The target is a DUF2507 domain-containing protein from Bacillales.

Target sequence: MELKPEHAETDNGKPTEFGYALFRDHILPSVLGRHEEEILYWAGKELASEFPLFDMDEAPGFFLEAGWGSLSRESPGKREIIYVLEPDPEQVRKGRRCFSVEAGFLAGQYQKIHNRISECRPELDRKQGVVKLTLAWE

Starting nanobody (VHH), numbered sequentially along its chain: ELQLVESGGGLVQAGGSLTVSCAASGFTIGVFYTGWSRQAPGKERELVAYIRWSGSTNYEDTVKGRFTISRDNAKNTLYLQMNSLKPEDTAMYYCARRLLSLGGTFYWGQGTQVTVSG

A model of the two together, with the target as the first chain:
Amino acid sequence: MELKPEHAETDNGKPTEFGYALFRDHILPSVLGRHEEEILYWAGKELASEFPLFDMDEAPGFFLEAGWGSLSRESPGKREIIYVLEPDPEQVRKGRRCFSVEAGFLAGQYQKIHNRISECRPELDRKQGVVKLTLAWE
Amino acid sequence: ELQLVESGGGLVQAGGSLTVSCAASGFTIGVFYTGWSRQAPGKERELVAYIRWSGSTNYEDTVKGRFTISRDNAKNTLYLQMNSLKPEDTAMYYCARRLLSLGGTFYWGQGTQVTVSG
């Protein structure tokens, strides 16, 4: 079937879900080894600089565009915000994927937007298939 | 397929009211920054109003108190209620979504014309 120019002709260049999983779940852990969490956290902060958000309310949209999953927010505390990430539940249940990129991205965005030193810690809830991302600042 | 379709434009007398609508498909409207921009003849496109995931809103100064942005997530539809219309509100009104994968540029619909006479 011939695609018209104004239609997406990027099927040949478009990554597959399998291709994405190869990088996230196989190649990166193999290359980074025991440093995976630290390096991916830093990479997430670098992504925040490359893809600046207007404010934290844009984070759920970014997560969907990036294929990271559905992001929601619990009521914020005085010095923290708790996000709940719902990725593919299989990814959380198997415990294979490192979510430090997502955490670093949130921390990087908050620090840039609010000018506060910020950190974010991912915690897998394998039973419910979700990732708790606790964003905190000084 | 991402699509934004505006409707509800038309001719209205100064001081009147009009509601424009935007039907969205290919994405969930309540998750993304969505809003309205307008472009008058010979002028640059300007952001008029937007609504965030949280539901909080922002308005361009010249429309504050006159325009109200809202959405219906069940219908995946964005609205702009325009009251106390002035001739300077005459413009093509575009529904917009910010595309973060493209560096934060806006994706626009085809627009709906609002003409305020009077």

All structures and binding effects described here are predicted by computation, and none has been measured.

## Variant 1: R52H

Changing the binder's CDR2 with R52H lowers predicted affinity against the starting design, which is the first reference. The arginine forms a salt bridge with target D55 and lies against target D57. The variant cannot be placed reliably, but a shorter, mostly neutral histidine probably suits these two acids less well.

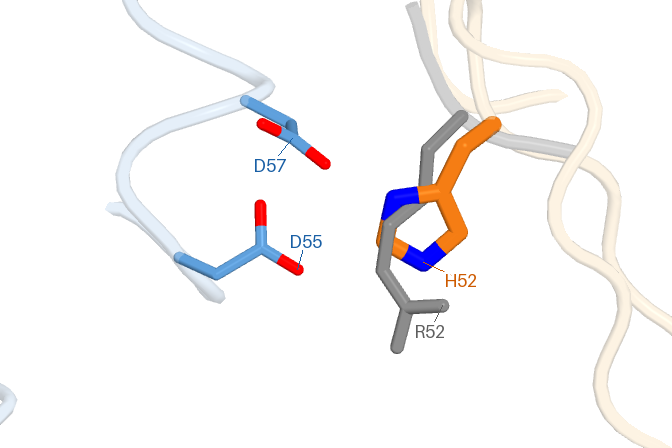
R52H beside target D55 and D57, with the old side chain gray, the new one orange and target residues blue. Each close-up shows one of several predicted models, with close polar atoms joined by dashes; the discussion ignores those that don't recur across predictions.

## Variant 2: Y33D and S54T

With Y33D in CDR1 and S54T in CDR2, predicted affinity is lower. Binder Y33 rests on target F54, D57 and E58 and hydrogen-bonds to D55, while binder S54 hydrogen-bonds to target D57. An aspartate may be repelled by this acidic patch, though the new contacts are uncertain and neither change is tested alone.

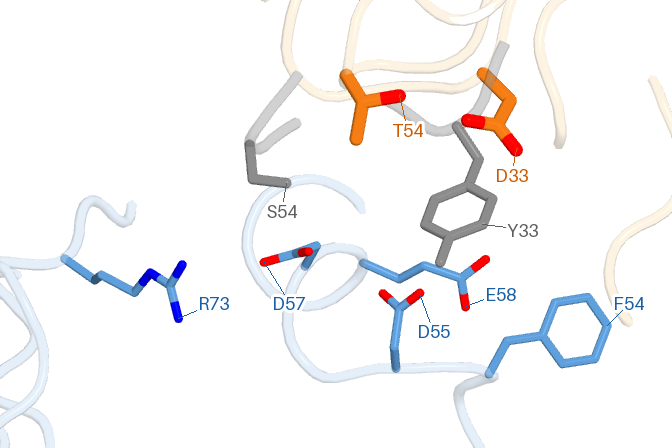
Y33D and S54T with target F54, D55, D57, E58 and R73.

## Variant 3: L100H

L100H, in CDR3, gives lower predicted affinity. The leucine sits against target L53 and F62 and makes a backbone hydrogen bond with target E65. No dependable binding position emerges for the variant; a polar histidine is plausibly a poor partner for those two hydrophobic residues.

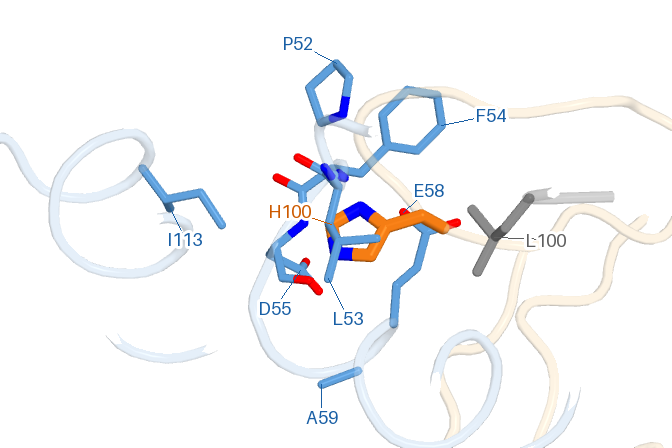
L100H overlaid on the reference pose, near target residues including L53, F54 and E58.

## Variant 4: F32W

Predicted affinity drops with the CDR1 change F32W. The phenylalanine lies along a target helix at G61, L64 and E65. The larger indole may not fit so close to the helix, although the modelled complex is too uncertain to show this.

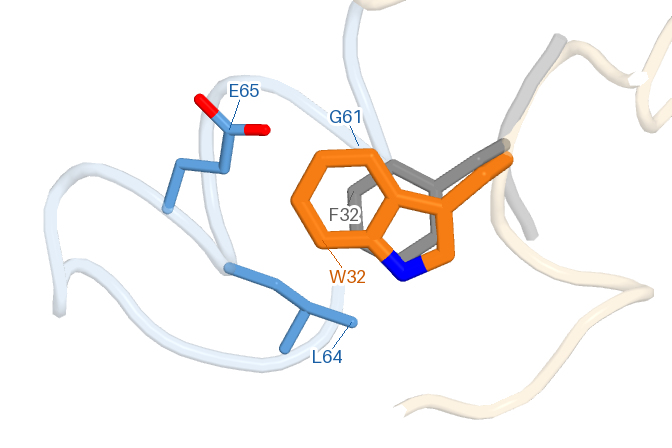
F32W superimposed on the reference pose, with target G61, L64 and E65.

## Variant 5: V31R

The neighbouring CDR1 change V31R leaves predicted affinity lower than the reference. Valine touches target P60 and L64, a small nonpolar surface that a long, charged side chain would likely match poorly. Where the arginine settles is unresolved.

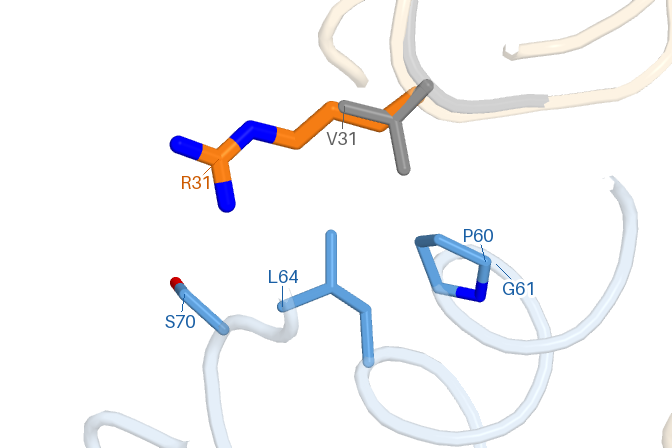
V31R laid onto the reference pose, with target P60, G61, L64 and S70.

## Variant 6: V31L

V31L also lowers predicted affinity. Leucine keeps the hydrophobic character that valine offers target P60 and L64, but is longer and branches differently. Without a trustworthy model of the variant, the contacts do not explain the loss.

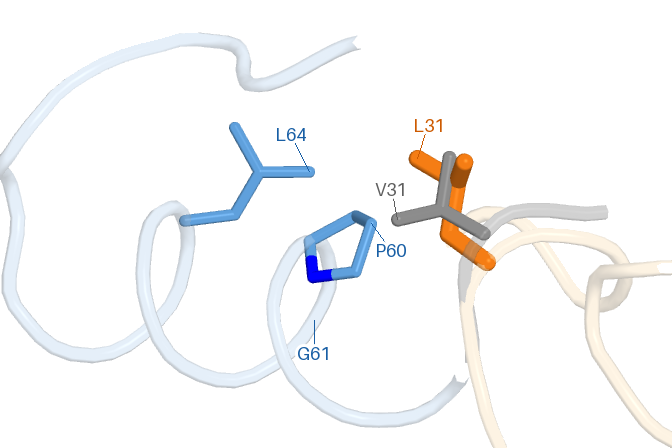
V31L next to target P60, G61 and L64.

## Variant 7: L100F

Predicted affinity is much higher with L100F in CDR3. Phenylalanine retains the leucine's contacts with target L53 and F62 and the backbone hydrogen bond with E65, and adds packing against target E58 and E65. The broad ring appears to fill this site between loop and helix more completely, outweighing the loss of packing between binder R98 and target E58. This variant becomes the reference.

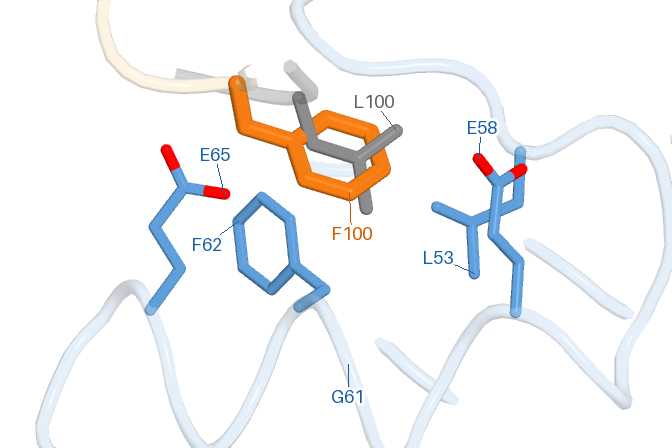
L100F among target L53, E58, G61, F62 and E65.

## Variant 8: R52N and W53P

Together, the CDR2 changes R52N and W53P raise predicted affinity. Binder N52 hydrogen-bonds to target D55, replacing the arginine's salt bridge there and its contact with D57. Binder P53 touches only target D57, whereas the tryptophan also reaches P60, S72 and R73. Binder V31 and F32 lose their packing on target L64, as does binder Y33 on target D57.

These mostly lost contacts do not account for the gain. Proline may stiffen the loop in a useful shape, but neither change can be credited separately. Both join L100F in the reference.

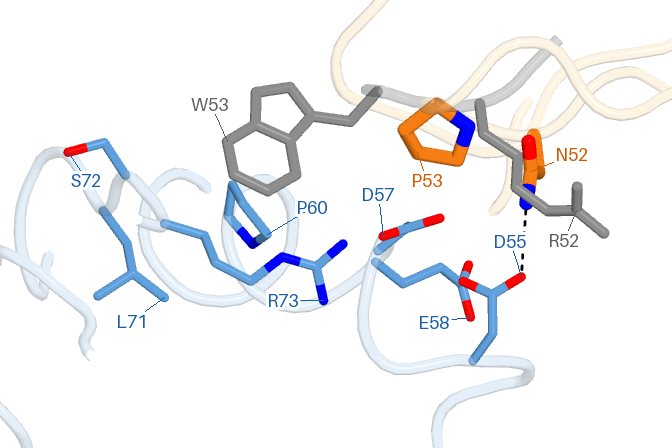
R52N and W53P with target residues including D55, D57, P60, S72 and R73.

## Variant 9: P53N and R98Y

Pairing P53N in CDR2 with R98Y in CDR3 makes predicted affinity much lower. In the reference, binder P53 meets target D57, and binder R98 forms a salt bridge with target E58, lies on F54 and hydrogen-bonds to the backbone of target P52. Tyrosine cannot supply that charge, and asparagine may loosen CDR2. Either could matter, and the variant's placement is unclear.

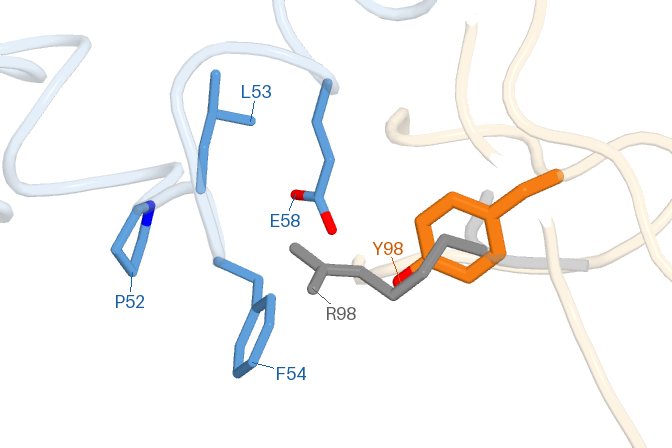
R98Y with target P52, L53, F54 and E58.

## Variant 10: F100L

Restoring leucine with F100L lowers predicted affinity. Here leucine contacts only target G61 and F62, giving up the ring's packing on L53, E58 and E65 and the backbone hydrogen bond. Binder S101 also loses a hydrogen bond to target E65, although binder F32 gains contact with that residue. This supports the idea that the site prefers the larger ring.

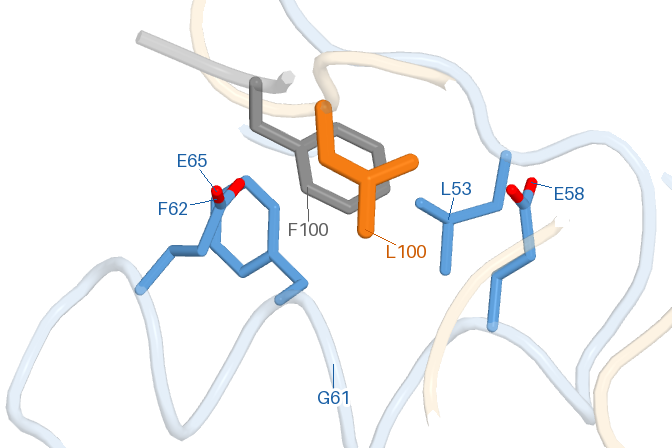
F100L amid target L53, E58, G61, F62 and E65.

## Variant 11: F100K

With F100K, predicted affinity falls far below the reference. Lysine could in principle pair with target E58 or E65, but no reliable arrangement is found. Losing the ring's hydrophobic cover of target L53 and F62 probably costs more than a charge can return.

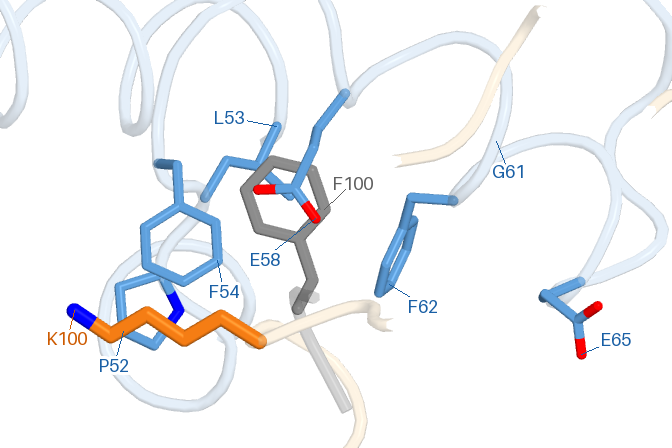
F100K with target residues including L53, E58, F62 and E65.

## Variant 12: Y33K

Y33K in CDR1 lowers predicted affinity sharply. The lysine gains a salt bridge with target D55 but lacks the tyrosine's packing on target F54 and E58. Binder N52 loses its hydrogen bond to target D55, while binder V31 regains target L64. Packing seems to matter more at this position than an added charge pair.

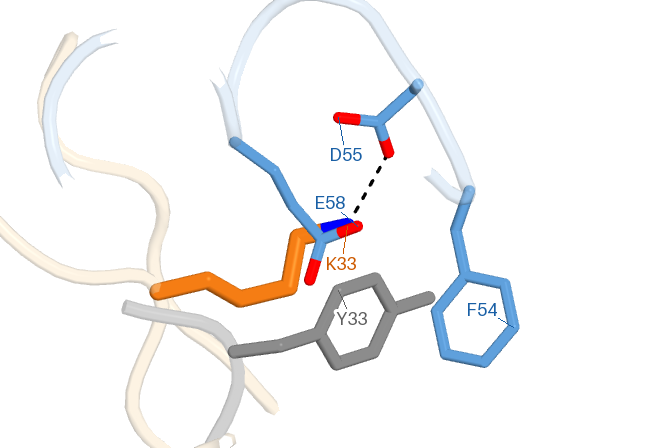
Y33K beside target F54, D55 and E58.

## Variant 13: S54H

The CDR2 variant S54H has lower predicted affinity. Serine hydrogen-bonds to target D57, which histidine only grazes. The small hydroxyl probably reaches the carboxylate at a distance and angle that the bulkier ring cannot match.

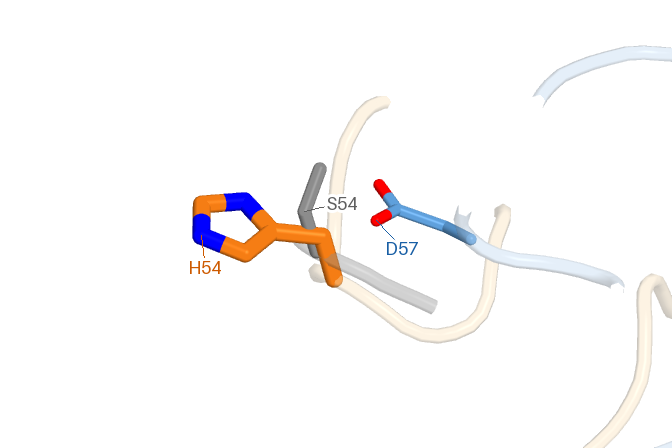
S54H next to target D57.

## Variant 14: R98W

Predicted affinity is far lower for R98W in CDR3. Tryptophan finds no lasting contact to replace the arginine's links to target P52, F54 and E58, and the binder shifts. Binder F100 comes away from target L53 and F62, and binder N52 from target D55. New packing by binder F32 on target E65 and binder L99 on target E58 and G61 does not compensate. This suggests that R98 holds the wider interface in position.

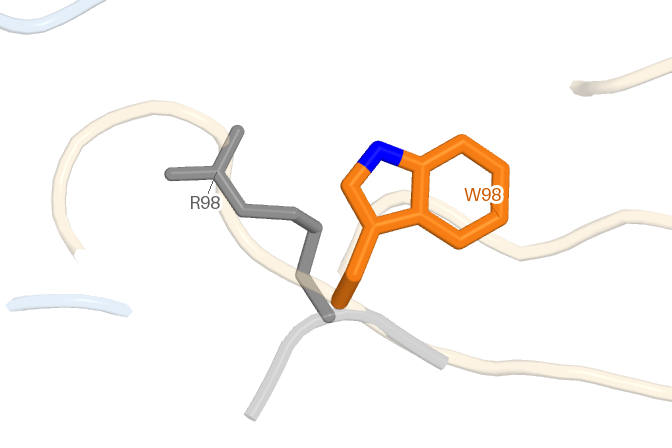
R98W with the reference binder laid onto the new pose, and no target residue near enough to draw.

## Variant 15: Y33V

Y33V in CDR1 brings higher predicted affinity. Valine preserves the tyrosine's packing on target F54 and E58, while binder Y50 now meets target F54 and binder P53 meets target E58. The hydrogen bonds from binder N52 to target D55 and binder S54 to target D57 disappear. A smaller hydrophobic side chain may let CDR2 settle closer, with packing repaying those bonds. The reference takes on this change.

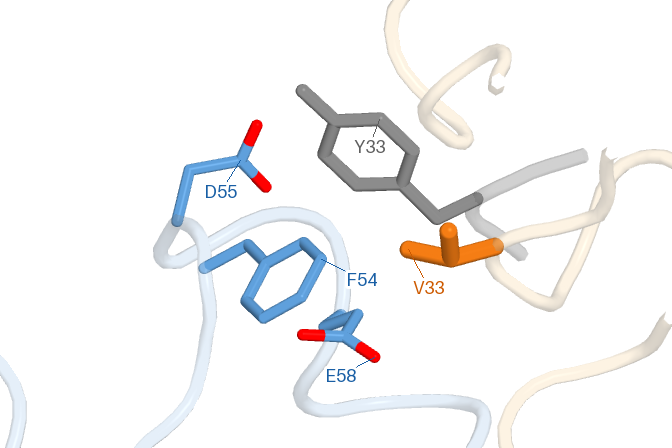
Y33V with target F54, D55 and E58.

## Variant 16: V31L

On the current reference, V31L leaves predicted affinity essentially unchanged. Valine only brushes target D57, P60, G61 and L64, and leucine similarly skims the last three. The same change is unfavorable in the starting design, perhaps because position 31 packs more closely there. The reference keeps valine.

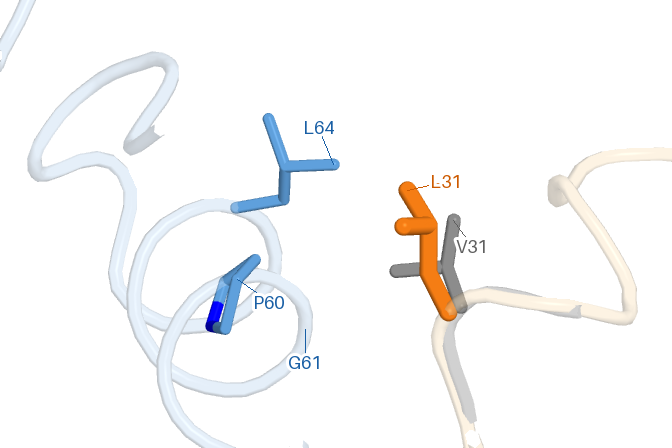
V31L near target P60, G61 and L64.

## The final design and what the target favors

The best design overall carries Y33V, R52N, W53P and L100F. Its predicted affinity is much higher than the start's, and its interface is modelled with confidence.

Final sequence: ELQLVESGGGLVQAGGSLTVSCAASGFTIGVFVTGWSRQAPGKERELVAYINPSGSTNYEDTVKGRFTISRDNAKNTLYLQMNSLKPEDTAMYYCARRLFSLGGTFYWGQGTQVTVSG

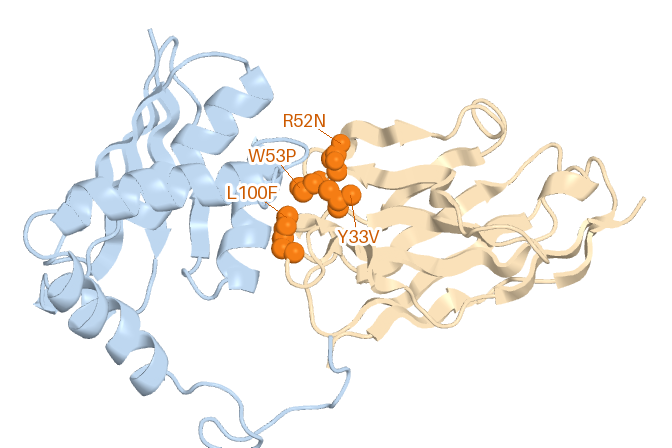
The final complex, with the target pale blue, the binder pale orange and side chains that differ from the start as orange spheres.

The predictions favor a binder anchored by CDR3. Phenylalanine at binder position 100 covers target L53 and F62, and arginine at 98 engages target E58, F54 and the P52 backbone. Binder R97, L99 and S101 surround target E65 with a salt bridge, packing and hydrogen bonds, respectively, though none of the three is varied.

In the other loops, the predictions favor a compact hydrophobic residue at binder position 33 against target F54 and E58, the N52 and P53 pair in CDR2, and a small serine at 54 beside target D57. Phenylalanine is preferred to tryptophan at binder position 32, and nothing tried at 31 improves on valine.

They disfavor polar or charged side chains at binder position 100, an aromatic replacement for R98, histidine at 54, and charge at 31 or 33. Although this target surface is acidic, positive charge that replaces hydrophobic packing lowers predicted affinity wherever it is tried.